# Reading a basic three-helix binder against an acidic target

The target is a SUKH-4 immunity protein from Streptomyces, part of a toxin-antitoxin system; the sequence shown may be one domain of it.

Target sequence: MVEESWLPYDGVALARLVPAGGEVVDALVGRGLPVDCCRVFVRDRGRELEVRELPAGRAVFLGAFEDGVNSYWLVLGSGAVWMVRGYDDGGGEQGYELVNSSVLGLQRVLAVWEEFVRSGWSDEDDGYEEYVEGVVGRARDGDPEAFGDEEAWWARHFEEVELGVLVPEGA

The binder is a minibinder of 85 residues, built from three helices.

Starting design: RRRYFASFSEDERPTAFDVLRIIKRRFGMSRNDVQEFLEERGEEELLEKFEEAYEEARGGNERKLSEEELDKFERLFELLEERRR

Predicted structure:
């Protein structure tokens, strides 16, 4: 199923959380984020804008990775996006890692991921390797800080693309 | 003794994904580059093992490689090193 739409976040709720407004609020109320970016980012209406204190600061829930064990959170003080890894069931420790330097960075990287997965390329097509190099480059350009550590969340995902381990849908 | 896996311990033994990472990072070769190289040299056994590594990595399998497998990939890496000359 091709993901068809990006959906804005609730502007009333965001105004209460970030009364000064700004670029982050404008991005989330405007374009928003994908409903389902090929499973790497999936909205969860029941949890949207849920507030939690993370080590990086007060944060709000944006969406989930795949089945929801890992989730994306906007840290309000910095505007950065963090991943909370692991079940929130009280039985184990959760992990925390920086994902994107900003919501705009997250938007750009998700747009590249969606384009790649739905591109229709086969990994046997002439020019595929050049296309993949371009994909990885555009993702990195979308949020360079997100790719500054080779073990970072997006760096690992786009490494799988670069290595040919992850290929477009239908390939 | 294994030159290309020196950073791994018994508890951190390499997976198929680690092999692919080494190939790309140290030798700058794509899957197609390696396939062409091995086919050109008639290295049928190494080619088959390399393709199995790709299928294993694509399946998300985190199986630790055996000593015999690591020896075979070391031979592959030695051939790739010779190619650069």
């Amino acid at each position: 199923m091709v993901e068809e739409s990006w959906l804005p976040y609730d502007g009333v709720a965001l105004a209460r959380l970030v009364p000064a407004g700004g670029e982050v609020v404008d991005a989330l109320v405007g374009r928003g984020l994908p409903v389902d970016c090929c499973r790497v980012f999936v909205r969860d209406r029941g949890r949207e804008l849920e507030v939690r204190e993370l080590p990086a600061g007060r944060a709000v829930f944006l969406g989930a990775f795949e089945d929801g064990v890992n989730s994306y959170w906007l840290v309000l003080g910095s505007g950065a996006v963090w991943m909370v890894r692991g079940y929130d069931d009280g039985g184990g420790e959760q992990g925390y890692e920086l994902v994107n330097s900003s919501v705009l960075g997250l938007q750009r990287v998700l747009a590249v991921w969606e384009e790649f997965v739905r591109s229709g390329w086969s990994d046997e097509d002439d020019g595929y390797e050049e296309y993949v190099e371009g994909v990885v480059g555009r993702a990195r350009d979308g949020d360079p800080e997100a790719f500054g550590d080779e073990e970072a969340w997006w760096a690992r995902h786009f490494e799988e693309v670069e290595l040919g381990v992850l290929v477009p849908e239908g390939a | 003794r294994r030159r290309y896996f020196a950073s791994f311990s018994e508890d951190e033994r390499p997976t198929a994904f680690d092999v692919l990472r080494i190939i790309k990072r140290r030798f700058g070769m794509s899957r197609n580059d390696v396939q062409e190289f091995l086919e050109e040299r008639g290295e049928e056994e190494l080619l088959e093992k390399f393709e199995e590594a790709y299928e294993e990595a694509r399946g998300g399998n985190e199986r630790k490689l055996s000593e015999e497998e690591l020896d075979k990939f070391e031979r592959l890496f030695e051939l790739l090193e010779e190619r650069r000359r």

Every target residue discussed below is numbered above 120, so the two chains are easy to tell apart. The target's surface here is strongly acidic, with glutamates at 124, 129, 150, 151, 159, 160 and 162 and an aspartate at 123. Beside them lies a small nonpolar patch: Leu163, Gly164 and Val165.

The binder's helix 1 lies along this surface. Its Phe17 packs on Glu159, Glu160, Leu163 and Val165, Lys24 packs on Glu162 and Leu163, Arg21 forms a salt bridge with Glu159, and Arg25 forms salt bridges with Glu150 and Glu159. In the loop that follows, Ser30 hydrogen-bonds to Glu129, while Asp33 in helix 2 sits near that same glutamate with a like charge. From helix 3, Tyr54 reaches the backbone of Leu163, and Arg58 pairs with Asp123, hydrogen-bonds to the backbone of Gly164 and packs on Val165.

Structures and outcomes alike are computed, from predicted models judged at the interface; nothing here has been measured.

## Q35R

Residue 35 is in helix 2, and its glutamine has no steady contact with the target. Is Q35R likely to make the binder stickier?

Yes, it is predicted to be stickier, and the mutation joins the working design. Arg35 forms a salt bridge with the target's Glu124. The likely reason is charge: arginine is positive and glutamine is neutral, so only arginine can pair with the glutamate in this way.

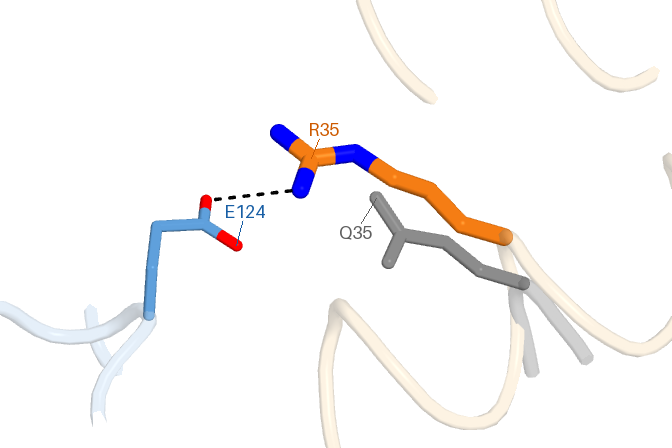
Q35R beside the target's Glu124, with the old side chain in gray, the new one in orange and the target in blue. Each close-up shows one of several predicted models, with close polar atoms joined by dashes; only those that persist from model to model count as bonds in the text.

## L20Y + D33E

Leu20, in helix 1, lightly touches the target's Leu163 and Val165. Asp33, in helix 2, sits near Glu129. Does L20Y + D33E leave the target bound more firmly than the working design does?

No, much less firmly, by prediction, and the working design stands. The model no longer settles on a trustworthy arrangement, so the new contacts cannot be read. Tyrosine is bulkier than leucine and may fit poorly, while glutamate keeps the negative charge that aspartate already placed near Glu129. The pair does not show which mutation does the harm.

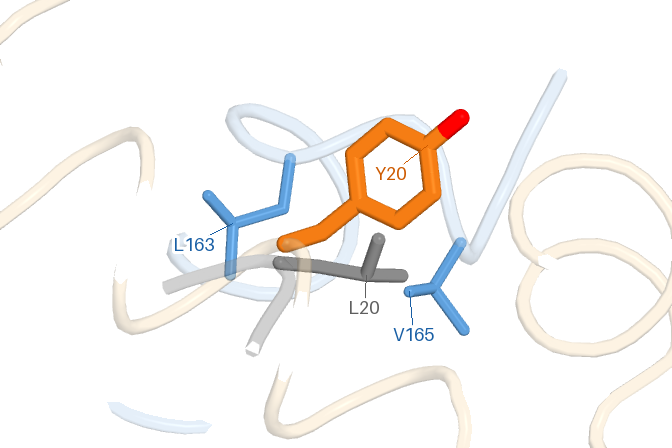
L20Y, with the target's Leu163 and Val165.

## Y54L + G59A

Both residues are in helix 3. Tyr54 hydrogen-bonds to the backbone of the target's Leu163 and packs on Gly164; Gly59 has no steady contact. After Y54L + G59A, how well does this binder bind?

Probably better than before, so both mutations are kept. The contacts do not explain it: Leu54 only grazes Leu163 and Gly164, the hydrogen bond is gone, and Ala59 still touches nothing. One possible reason lies inside the binder, since alanine generally suits a helix better than glycine does.

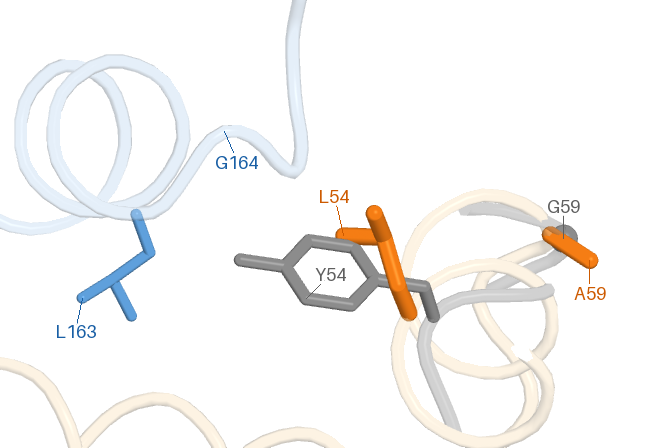
Y54L and G59A, with the target's Leu163 and Gly164.

## F17R + R25H

Phe17 and Arg25 are both in helix 1, one packed across Glu159, Glu160, Leu163 and Val165, the other paired with Glu150 and Glu159. Would F17R + R25H disrupt binding to the target?

Yes, badly, according to the prediction, and neither mutation is kept. Arg17 does gain a salt bridge with Glu160, but the packing of Phe17 is lost. His25 keeps only a hydrogen bond to Glu159. The pose shifts, and the binder's Ala57 loses its packing on Val165. One new charge pair apparently does not repay the lost nonpolar contact and the weakened pairing at 25.

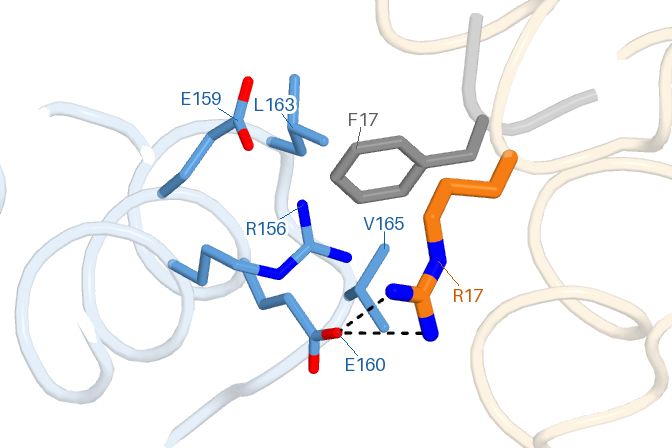
F17R, with the target's Arg156, Glu159, Glu160, Leu163 and Val165.

## F17R + R58L

Here the same change at 17 comes with one in helix 3, where Arg58 pairs with Asp123, hydrogen-bonds to the backbone of Gly164 and packs on Val165. Is F17R + R58L likely to make a stickier binder?

No, it is likely far less sticky, and the working design is unchanged. No reliable arrangement emerges from the model. Leucine has no charge to offer Asp123, which may matter, but the two mutations cannot be separated.

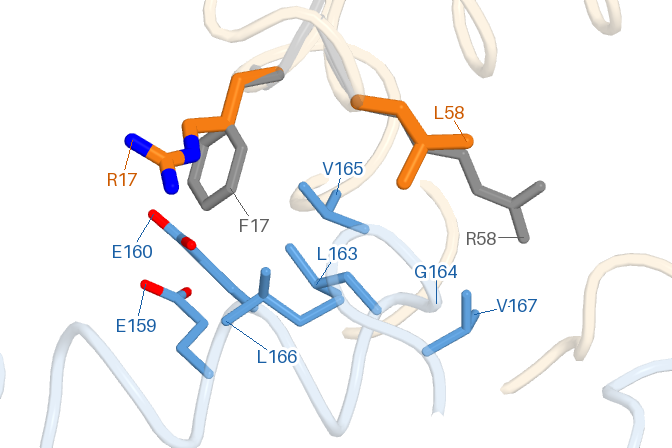
F17R and R58L laid onto the earlier design's pose, with the target's Glu159, Glu160, Leu163, Gly164, Val165, Leu166 and Val167.

## R21E

Arg21, in the middle of helix 1, forms a salt bridge with the target's Glu159. With R21E as the only change, is the target held more firmly?

No, the prediction is much less firmly, and Arg21 stays. The modelled complex loses its defined pose. Since this mutation stands alone, the loss belongs to it. The likely cause is charge reversal: a glutamate facing Glu159 would repel where arginine attracts.

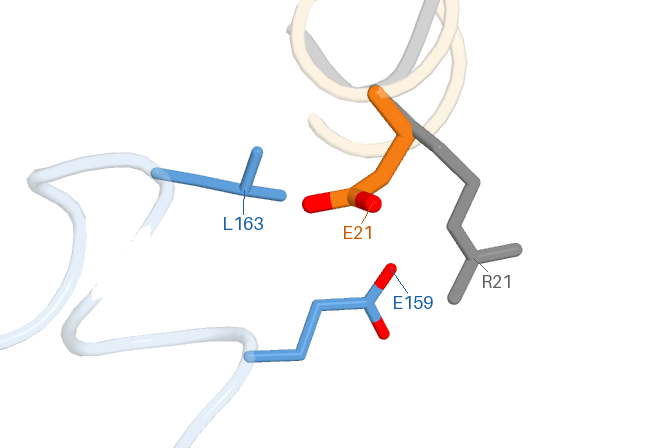
R21E laid onto the earlier design's pose, with the target's Glu159 and Leu163.

## F17H + R31L + A57G

Phe17 packs on the target from helix 1, Arg31 in helix 2 pairs with Asp123, and Ala57 in helix 3 packs on Val165. How well does the binder bind after F17H + R31L + A57G?

Probably far less well than before; none of the three is carried forward. The model gives no dependable pose. All three positions were in contact, and each new side chain gives something up: nonpolar bulk at 17, charge at 31, a methyl group at 57. Their shares in the loss remain unknown.

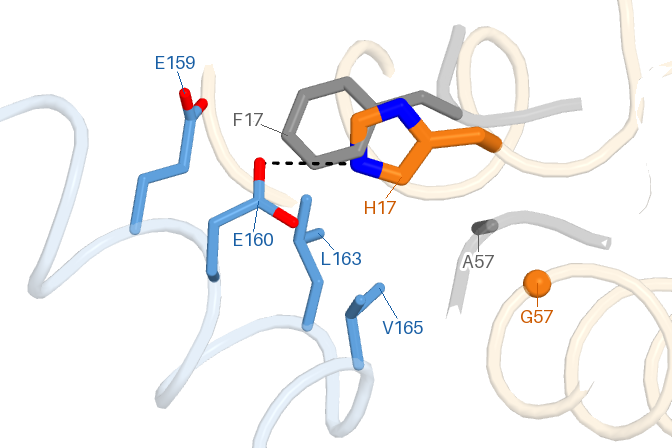
F17H and A57G, with the target's Glu159, Glu160, Leu163 and Val165.

## L20W + R31Q + A57F

Two large aromatic side chains go in at 20 and 57, beside the target's Leu163 and Val165, and Arg31 becomes neutral. Would L20W + R31Q + A57F disrupt binding?

Yes, severely, in the computed result, and the working design is retained. Once more the pose cannot be trusted. Leu20 and Ala57 are both much smaller than their replacements, so crowding is a reasonable suspicion, though the loss of charge at 31 could also contribute.

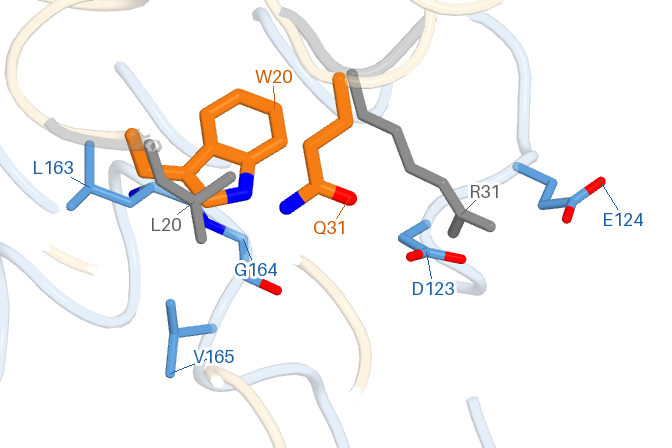
L20W and R31Q laid onto the earlier design's pose, with the target's Asp123, Glu124, Leu163, Gly164 and Val165.

## R25H + R31Y

Both arginines pair with acids on the target: Arg25 with Glu150 and Glu159, Arg31 with Asp123. Is R25H + R31Y likely to make the binder stickier?

No, much less sticky is the expectation, and both arginines remain. The model finds no firm placement for this variant. Histidine is only weakly basic and tyrosine is neutral, so the probable cost is charge pairing, with the two positions still entangled.

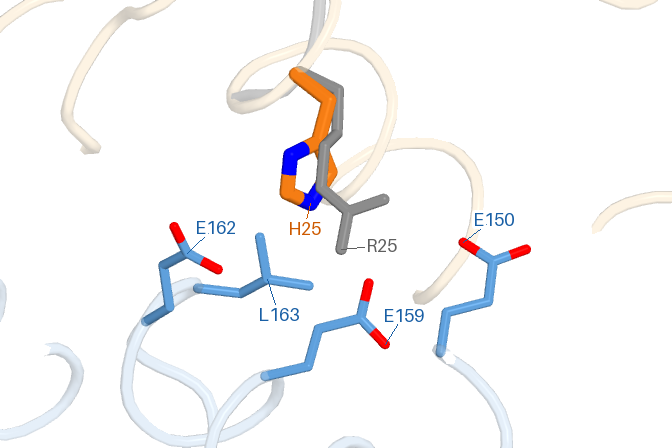
R25H laid onto the earlier design's pose, with the target's Glu150, Glu159, Glu162 and Leu163.

## R35F

Arg35 arrived with the first mutation; in the current working design it only lightly touches Glu124. Does replacing it, by R35F alone, leave the target bound more firmly?

No, far less firmly, by prediction, so Arg35 stays. Phe35 has no steady contact with the target, the pose shifts, and Phe17 loses its packing on Glu159. An uncharged aromatic ring offers Glu124 no salt bridge, which probably explains part of the loss.

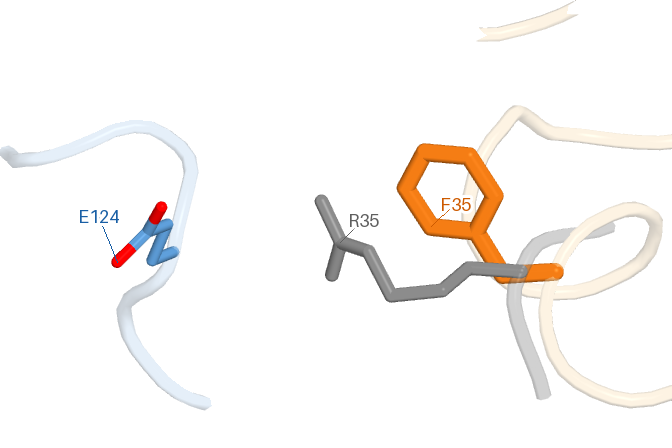
R35F, with the target's Glu124.

## F17M + R31N + R58Q

All three replacements are uncharged, and each could still make some contact with the target. After F17M + R31N + R58Q, how well does this binder bind?

Probably less well than before, and the mutations are dropped. Met17 keeps its packing on Glu160 and Val165 but not on Glu159 or Leu163. Asn31 hydrogen-bonds to the backbone of Leu163, and Gln58 still reaches the backbone of Gly164 and packs on Val165. What disappears is both salt bridges with Asp123, a likely cost because neither asparagine nor glutamine is charged. The pose also shifts.

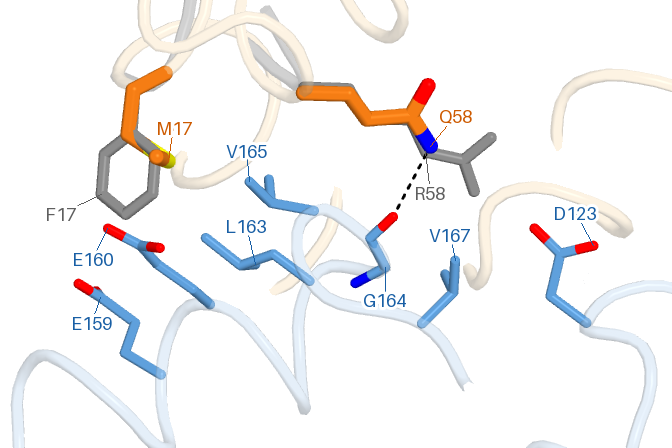
F17M and R58Q, with the target's Asp123, Glu159, Glu160, Leu163, Gly164, Val165 and Val167.

## L20M + K24R + A57N

These are milder swaps: one nonpolar side chain for another, one positive charge for another, and a small polar residue for alanine. Would L20M + K24R + A57N disrupt binding?

Yes, heavily, in the prediction, and the working design stands. Yet the mutated positions keep their packing: Met20 on Leu163 and Val165, Arg24 on Leu163, Asn57 on Val165. The damage shows elsewhere. The pose shifts and Arg58 loses all its contacts, while Arg21 gains a salt bridge with Glu151 and Arg31 reaches Gly164. Those gains seem not to make up for Arg58, and no single mutation can be blamed.

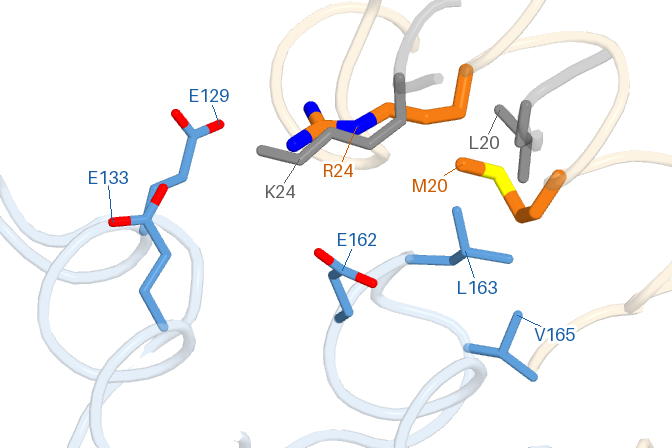
L20M and K24R, with the target's Glu129, Glu133, Glu162, Leu163 and Val165.

## R58T

Now Arg58 changes alone. Is R58T likely to make the binder stickier?

No, it is likely far less sticky, and Arg58 stays. The model loses any confident placement. Threonine is short and uncharged, so it presumably cannot replace the salt bridge with Asp123.

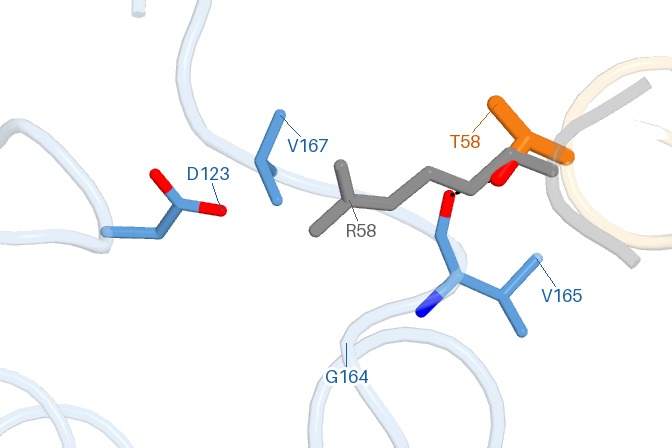
R58T, with the target's Asp123, Gly164, Val165 and Val167.

## S7A + F17L + E62R

Ser7 and Glu62 are loop residues with no steady contact; Phe17 packs broadly from helix 1. Does S7A + F17L + E62R leave the target bound more firmly?

Yes, more firmly, by prediction, and all three mutations are carried forward. Leu17 packs only on Glu160, and Arg62 lightly touches the same residue. Around them, Leu20 now packs on Leu163, and Arg25 packs on Glu150 and gains a salt bridge with Glu151, while Ser30 loses its packing on Glu129. Perhaps the smaller leucine lets helix 1 sit better, but swapping a negative charge for a positive one at 62 could help too.

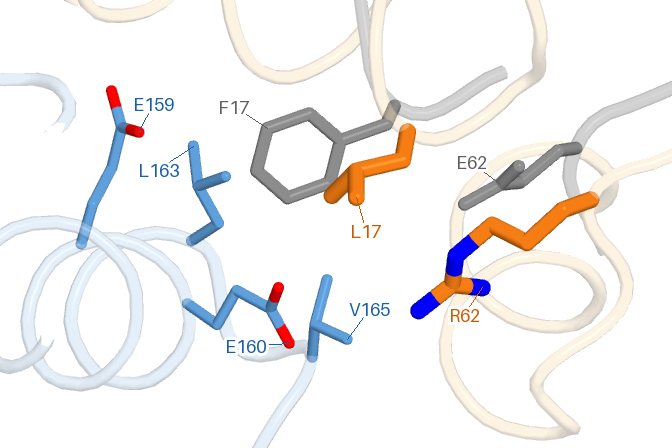
F17L and E62R, with the target's Glu159, Glu160, Leu163 and Val165.

## L17M + N32D + A57I

Leu17 packs on Glu160, Ala57 on Val165, and Asn32 in helix 2 hydrogen-bonds to Glu129 through both backbone and side chain. After L17M + N32D + A57I, how well does the binder bind?

Probably much less well than before, so the working design is kept. The model yields no reliable pose. Asp32 would bring a negative charge up to Glu129, a plausible source of repulsion, but the other two mutations may share the blame.

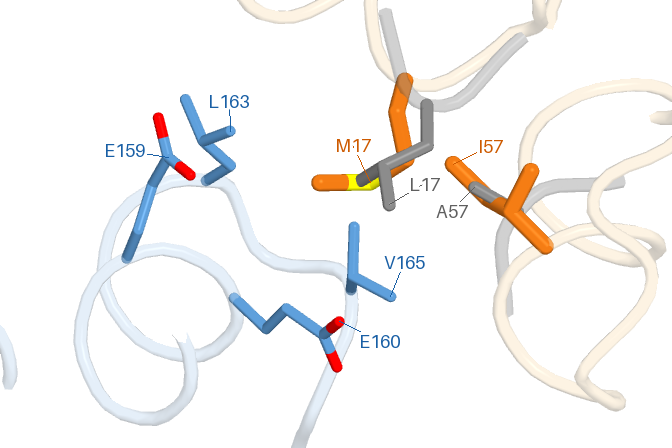
L17M and A57I, with the target's Glu159, Glu160, Leu163 and Val165.

## R2S + E39R + F50Y

None of these residues, in the N-terminal loop, helix 2 and helix 3, has a steady contact with the target. Would R2S + E39R + F50Y disrupt binding?

No, the prediction is that it enhances binding, and the mutations are kept. None of the new side chains touches the target steadily either. The one gain listed is at Arg31, whose backbone now hydrogen-bonds to Glu129. The contacts do not show how the mutations bring this about.

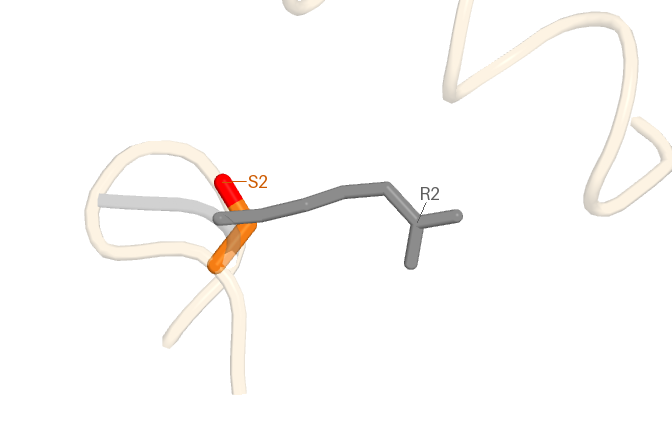
R2S, with no target residue close enough to be drawn.

## The design that results

This last variant is the best overall, and it is predicted to be far better than the starting design, with a confident interface.

Final design: RSRYFAAFSEDERPTALDVLRIIKRRFGMSRNDVREFLRERGEEELLEKYEEALEEARAGNRRKLSEEELDKFERLFELLEERRR

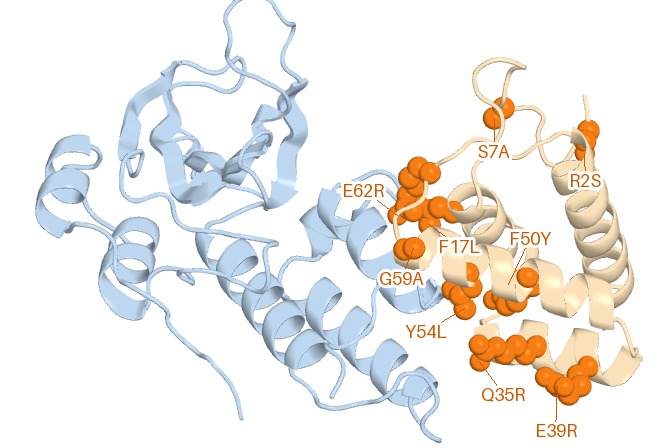
The whole final complex, with the target in pale blue, the binder in pale orange and the side chains that differ from the start as orange spheres.

## What this target wants from a binder

The predictions favor a basic surface set against the target's acids. Arg21 faces Glu159, Arg25 faces Glu150, Glu151 and Glu159, Arg31 and Arg58 share Asp123, and Arg35 faces Glu124. The evidence is firmest at 21, 35 and 58, where single mutations isolate the effect. At 25 and 31 every replacement loses, but always in company. Lys24 also serves well, pairing with Glu162; arginine there was tried only within a losing trio.

Between the charges, the predictions favor modest nonpolar side chains: leucine at 17, 20 and 54, and alanine at 57. Phenylalanine also works at 17, whereas arginine, histidine and methionine appear there only in losing combinations. Larger aromatics at 20, and glycine, asparagine, phenylalanine or isoleucine at 57, fare badly too, again never tested alone.

The things to avoid are a negative charge facing the glutamates, a neutral side chain where an arginine pairs with an acid, and reliance on contact counting. Some variants keep or gain contacts and are still predicted to do worse, and two improvements include mutations that touch nothing on the target.